# A nanobody against a Bacteroidota glutaredoxin

Target glutaredoxin: MKQKIEIFTAGCPVCDPVVNLVKETISDNSDIIIYDLVKQCEEKTCIQKMSVYGINRVPSIVVNGKLLECCDSPITKQDLVMAGISQS

Starting nanobody, numbered sequentially along the chain: QVQLQESGGGLVQAGGSLRLSCAASGSASRYIIRGWYRQAPGKLRELVAAIYSDGGLNYADSVKGRFTISRDNAKNTVYLQMNSLKAEDTAVYYCNALAEEPVGVFLYWGQGTQVTVSS

All structures and binding effects here come from computation, with nothing measured at the bench.

## CDR3 along target residues 56 to 59

The first variant is F106V/L107H. The binder's F106 rests against target R57, while L107 contacts target M50 and N56 and forms a backbone-to-backbone hydrogen bond with N56. The variant ranks worse than the starting design, which remains the current lead. No reliable binding pose emerges, so the cause is uncertain, though a smaller residue at 106 and a more polar one at 107 may both weaken packing.

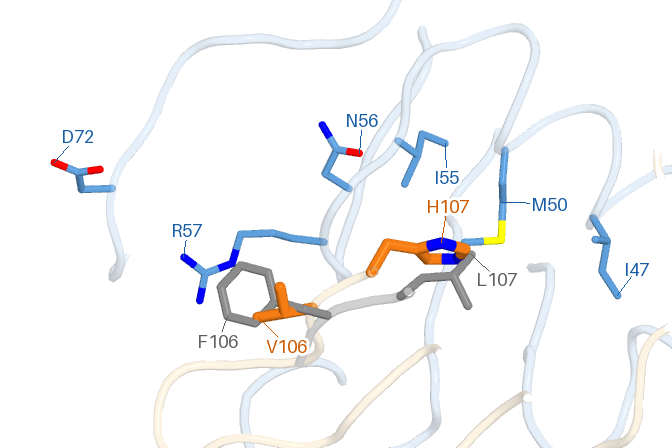
F106V/L107H near target M50, N56 and R57, with old side chains gray, new ones orange and target residues blue. Dashes in these pictures mark polar contacts in a single prediction; only those that persist from model to model count as bonds in the text.

V105L/L107F changes L107 again, along with V105, which touches target C12 and V58 and pairs its backbone with V58. Binding is predicted to be weaker. The complex again cannot be placed with confidence. Both replacements are hydrophobic but larger, and may crowd the backbone pairing.

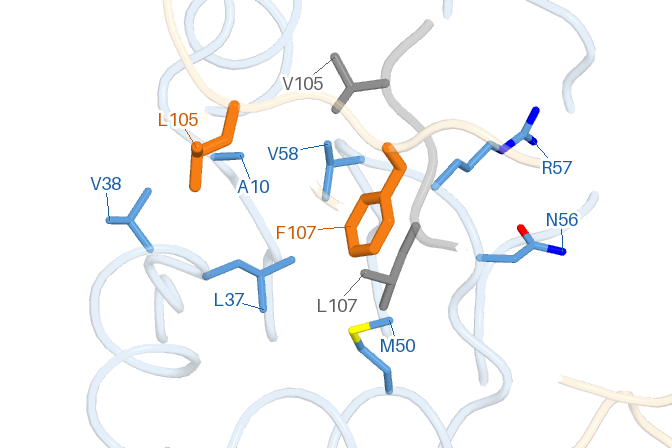
V105L/L107F near target L37, M50, N56 and V58.

G104Y/F106Y replaces a glycine that has no persistent target contact and the phenylalanine beside target R57. The modelled interface improves, and this becomes the current lead. Y104 lies against target R57, V58 and P59 and hydrogen-bonds to the backbone of C71, while Y106 keeps the R57 contact. Binder V103 gains target P74, and binder I33 loosens from target L37. A ring covering unused surface, with a hydroxyl that finds a partner, is the likely benefit, although neither substitution is tested alone.

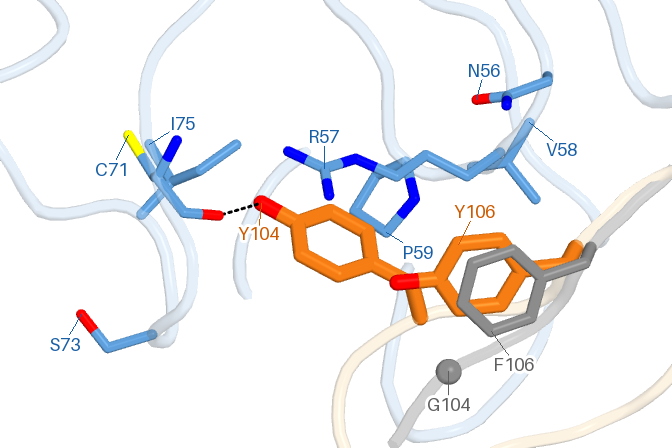
G104Y/F106Y with target R57, V58, P59 and C71.

Y106E/L107A removes the ring beside target R57 and shortens the leucine that reaches target M50. It ranks far worse than the current lead. E106 forms a salt bridge with R57, and A107 keeps the backbone bond to N56, but the M50 contact disappears. Binder Y104 also loses target V58, P59 and C71. An exposed charge pair apparently cannot repay so much lost packing.

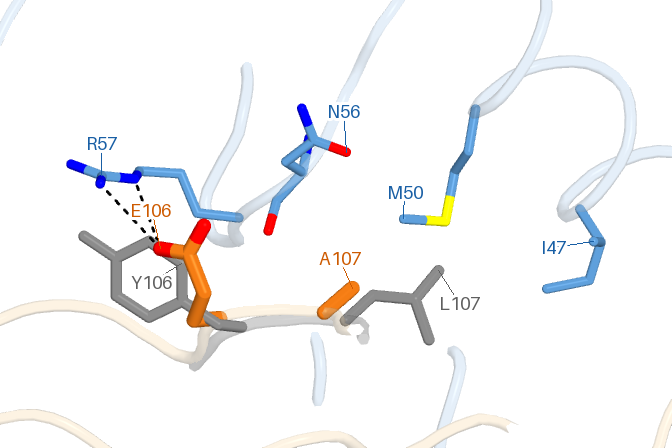
Y106E/L107A with target M50, N56 and R57.

In P102K/L107Q, the outgoing proline only grazes target V14, and the leucine is the one against target M50. The variant is predicted to bind worse. K102 is just as peripheral, and Q107 preserves the N56 backbone bond but loses M50. A polar amide probably suits methionine less well than leucine does, though removing proline may also loosen the loop.

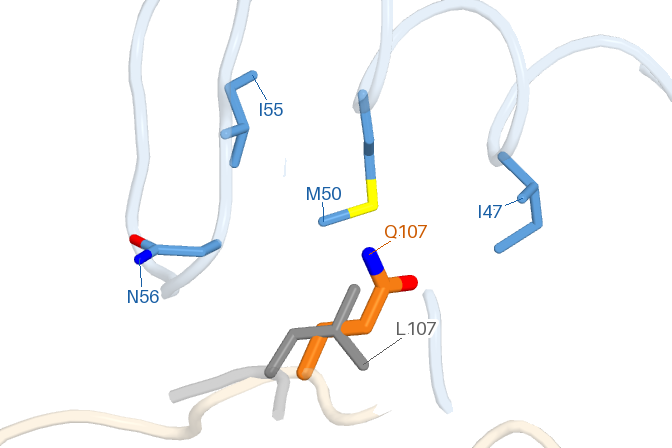
L107Q near target I47, M50 and N56.

## CDR2 and the CDR3 tip

Y52S/Y104S exchanges two tyrosines for serine: Y52, against target V38, and Y104, spanning target R57 to P59 and bonded to C71. The modelled interface deteriorates. S52 has no lasting contact, and S104 merely brushes target V14, R57 and V58. Serine keeps a hydroxyl but presumably lacks the reach and surface to use these sites.

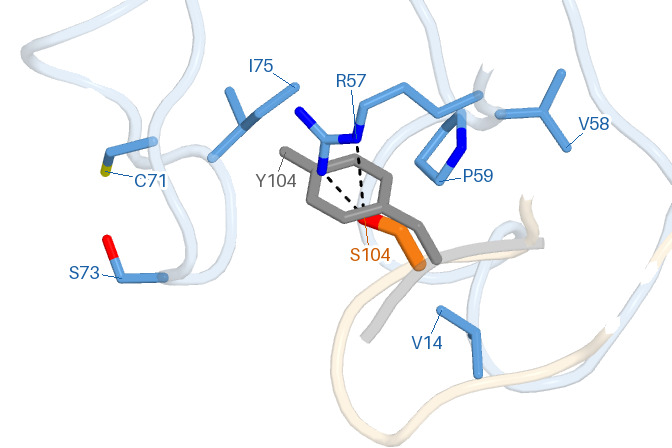
Y104S with target V14, R57, V58, P59 and C71.

E101L/Y104G alters a glutamate at the fringe of target V14 and returns the tyrosine on target R57 to P59 to glycine. Predicted binding is much weaker, and no dependable pose is found. Losing the ring is a plausible cause, but the starting design has a defined pose with glycine here, so L101 may contribute.

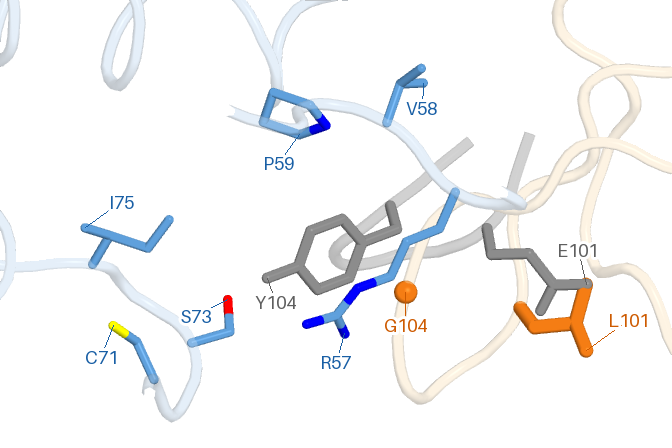
E101L/Y104G with target R57, V58, P59 and C71.

Y52P/N58D acts on CDR2, where Y52 contacts target V38 and N58 skims target Q40. It ranks worse. D58 makes a salt bridge with target K44, but P52 retains only a faint touch on V38. The new charge pair may not offset the lost cover or proline's constraint on the backbone.

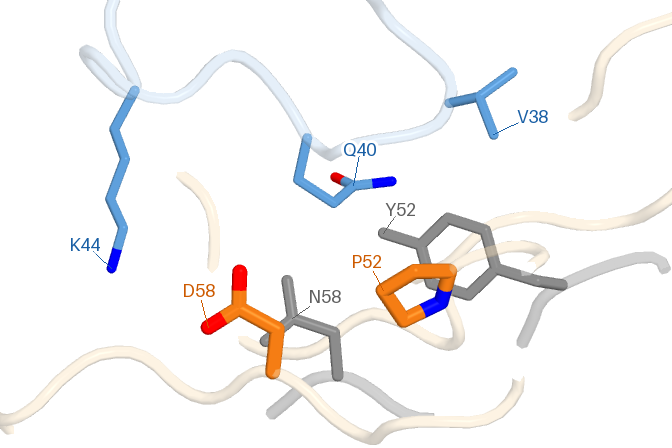
Y52P/N58D with target V38, Q40 and K44.

## Around target V14, L37 and V38

I33Q/E100Q changes a CDR1 isoleucine lightly touching target L37 and V38, and a CDR3 glutamate with no regular partner. The variant is predicted to bind more tightly and takes over as the current lead. Q33 makes no sustained contact, while Q100 settles against target V14. In the framework, binder L44 now contacts target K44, and binder E46 forms a salt bridge with it. A neutral amide may sit beside valine more easily than a carboxylate, but the share of each substitution is unknown.

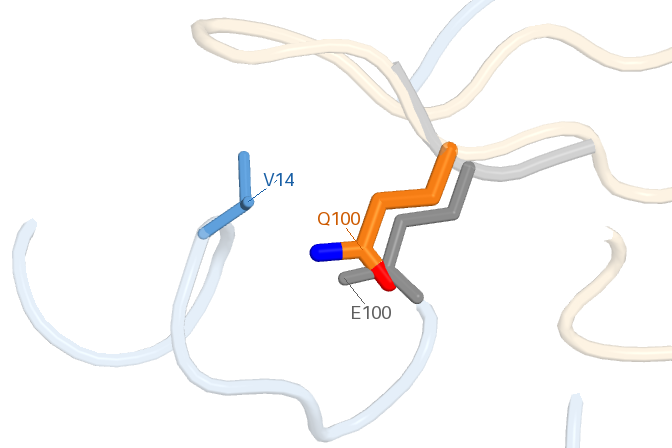
E100Q beside target V14.

L98A/P102V trims the leucine against target L37 and replaces the proline at the edge of target V14. The modelled interface deteriorates. A98 loses L37 and only grazes V38, while V102 stays marginal. Binder V105 gains target C12 and Y106 hydrogen-bonds to target R57, but binder I32 loses C12 and Q100 loses V14. Alanine is probably too short to maintain this hydrophobic patch.

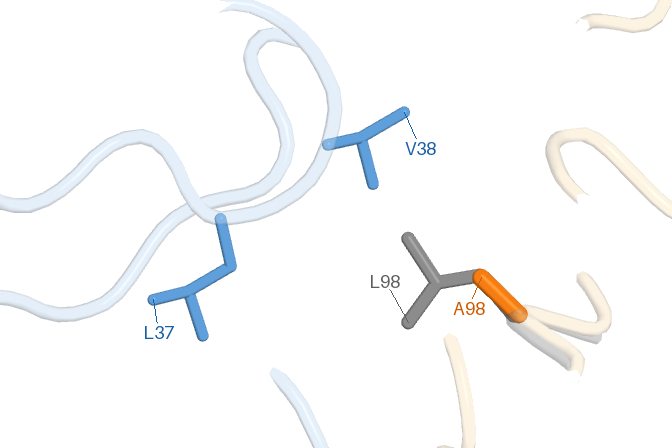
L98A near target L37 and V38.

Y52P/N58D returns on the current lead, where Y52 both contacts target V38 and hydrogen-bonds to its backbone, and N58 has no stable partner. This time the ranking is essentially unchanged, and the lead is kept. Both new residues only brush V38, and binder I32 loses target C12. The contacts do not explain why the pair costs less in this background.

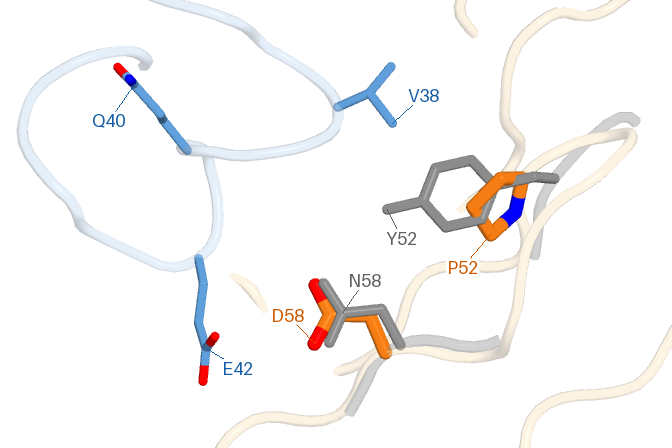
Y52P/N58D with target V38, Q40 and E42.

## The surface from target R57 to C71

L98Y/Y104E enlarges the leucine on target L37 and puts an acid in place of the tyrosine that covers target R57 to P59 and bonds to C71. It ranks far worse, and the pose shifts. Y98 reaches target L37, V38 and V58, but E104 offers only a salt bridge with R57. Binder I32, Q100 and V103 lose target C12, V14 and P74, respectively. The loop seems to have lost an anchor, though the bulkier Y98 could also displace it.

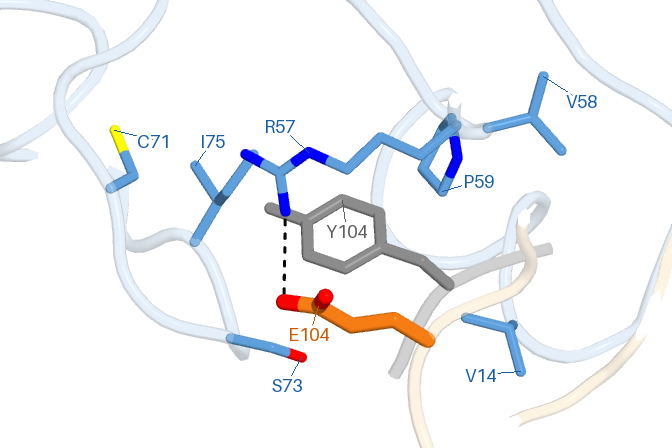
Y104E with target R57, V58, P59 and C71.

N58T/Y104L pairs a change at the unengaged binder N58 with an aliphatic replacement for that same tyrosine. The variant is predicted to bind much more weakly. T58 finds no partner, and L104 only skims target V14 and R57 to P59. The binder moves: V103 and V105 gain target V14 and A10, while I32 leaves target C12 and the framework leaves target K44. Hydrophobicity alone appears insufficient at 104.

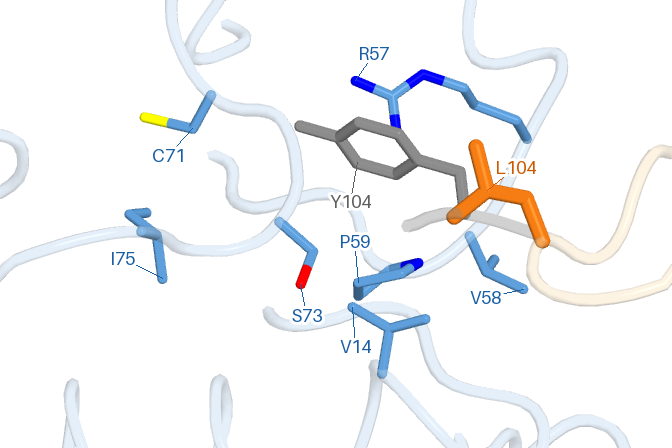
Y104L with target V14, R57, V58 and P59.

N58H/Y104I varies the same idle asparagine and the tyrosine bonded to target C71. The modelled interface deteriorates sharply. H58 stays unengaged, and I104 holds only target R57. Since binder position 58 makes no contact before or after, the likelier cause is that isoleucine supplies neither the flat ring nor the hydroxyl.

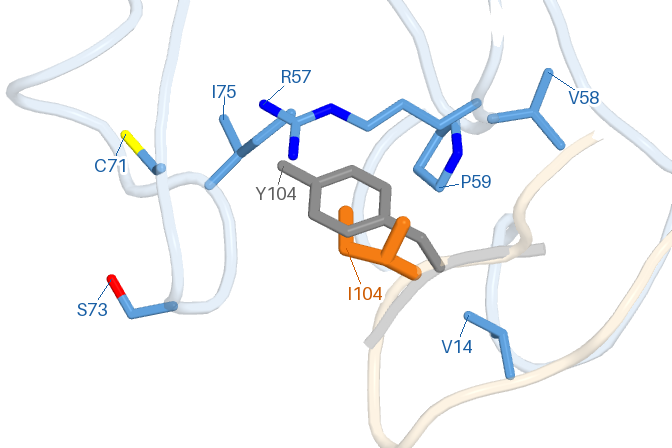
Y104I with target R57, V58, P59 and C71.

Y104E/Y106S replaces both tyrosines that contact target R57. Predicted binding is far worse. E104 again forms a salt bridge with R57, while S106 scarcely reaches target N56 and R57. The pose shifts, bringing binder V105 onto target A10 and breaking the I32 contact with target C12 and the framework contacts with target K44. This arginine seems better served by rings along its side chain than by an opposite charge.

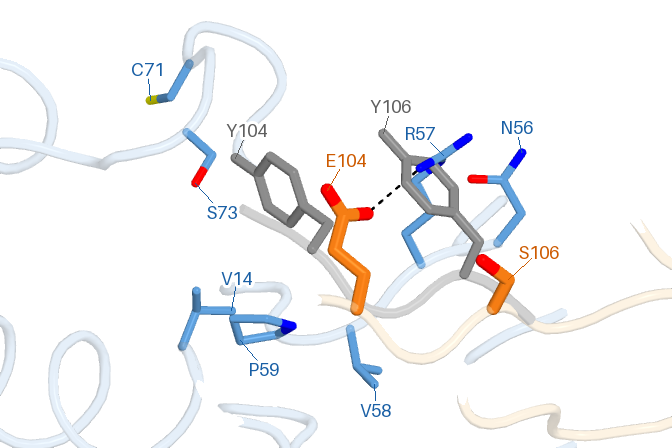
Y104E/Y106S with target N56, R57, V58 and P59.

## CDR1 and CDR2

S53D/L57T changes two CDR2 residues that have no consistent target contact. It ranks about level with the current lead, which stays. Neither new residue engages the target, and the only loss is binder L44 against target K44. These positions probably lie too far from the interface to matter much.

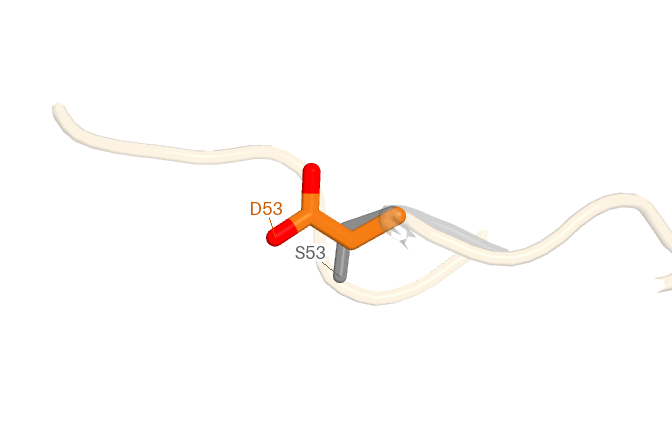
S53D, with no target residue close enough to be drawn.

I32V/Y52L shortens the isoleucine against target C12 and replaces the tyrosine that contacts and hydrogen-bonds to target V38. The variant is predicted to bind better and becomes the current lead. V32 lightly touches target A10 and V38, L52 keeps the V38 contact without the hydrogen bond, and binder L107 gains target L37. Smaller hydrophobic residues may let the binder seat more closely, but their effects cannot be separated.

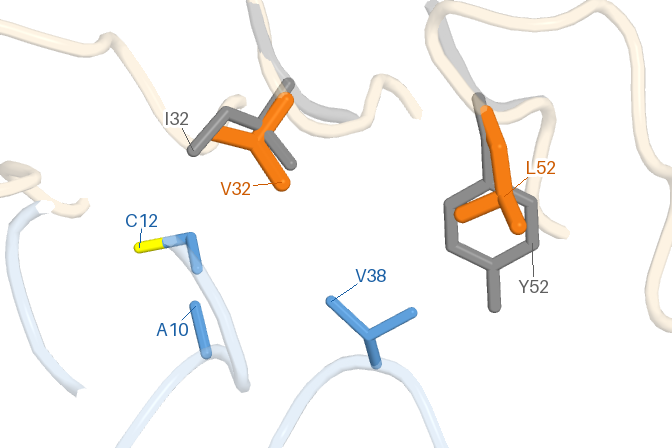
I32V/Y52L with target A10, C12 and V38.

## What the target favors

The best design carries I32V/I33Q/Y52L/E100Q/G104Y/F106Y. It ranks far better than the start, and its interface is predicted with moderate confidence.

Final nanobody: QVQLQESGGGLVQAGGSLRLSCAASGSASRYVQRGWYRQAPGKLRELVAAILSDGGLNYADSVKGRFTISRDNAKNTVYLQMNSLKAEDTAVYYCNALAQEPVYVYLYWGQGTQVTVSS

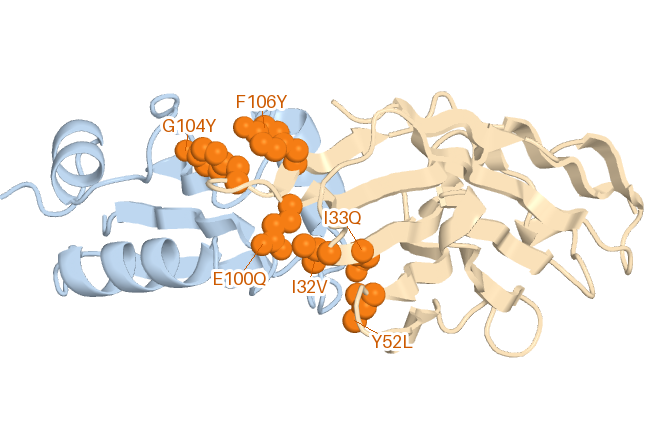
The whole final complex, with the target pale blue, the binder pale orange and side chains that differ from the start as orange spheres.

The predictions favor an interface carried by CDR3. Binder position 104 prefers tyrosine, with its ring on target R57, V58 and P59 and its hydroxyl available to the C71 backbone. Every variant replacing it ranks worse, though each also carries another substitution. Binder V105 and L107 pair their backbones with target V58 and N56, and the leucine also covers target L37, M50 and R57. An aromatic residue at 106 suits target R57.

Hydrophobic contacts surround this core: binder L98 on target L37, L52 on V38, and V103 on P74. The framework, which no variant alters, adds binder Y37 and W109 on target I47, L44 on Q48, and L47 on Q40. Valine at binder position 32 and glutamine at 33 and 100 accompany gains, without firm contacts in the final model, while 53 and 57 appear tolerant.

The predictions argue against trading ring packing for a salt bridge to target R57, against small or aliphatic residues at 104, against shrinking L98, against small or polar residues at 107, and against enlarging 105 and 107 together.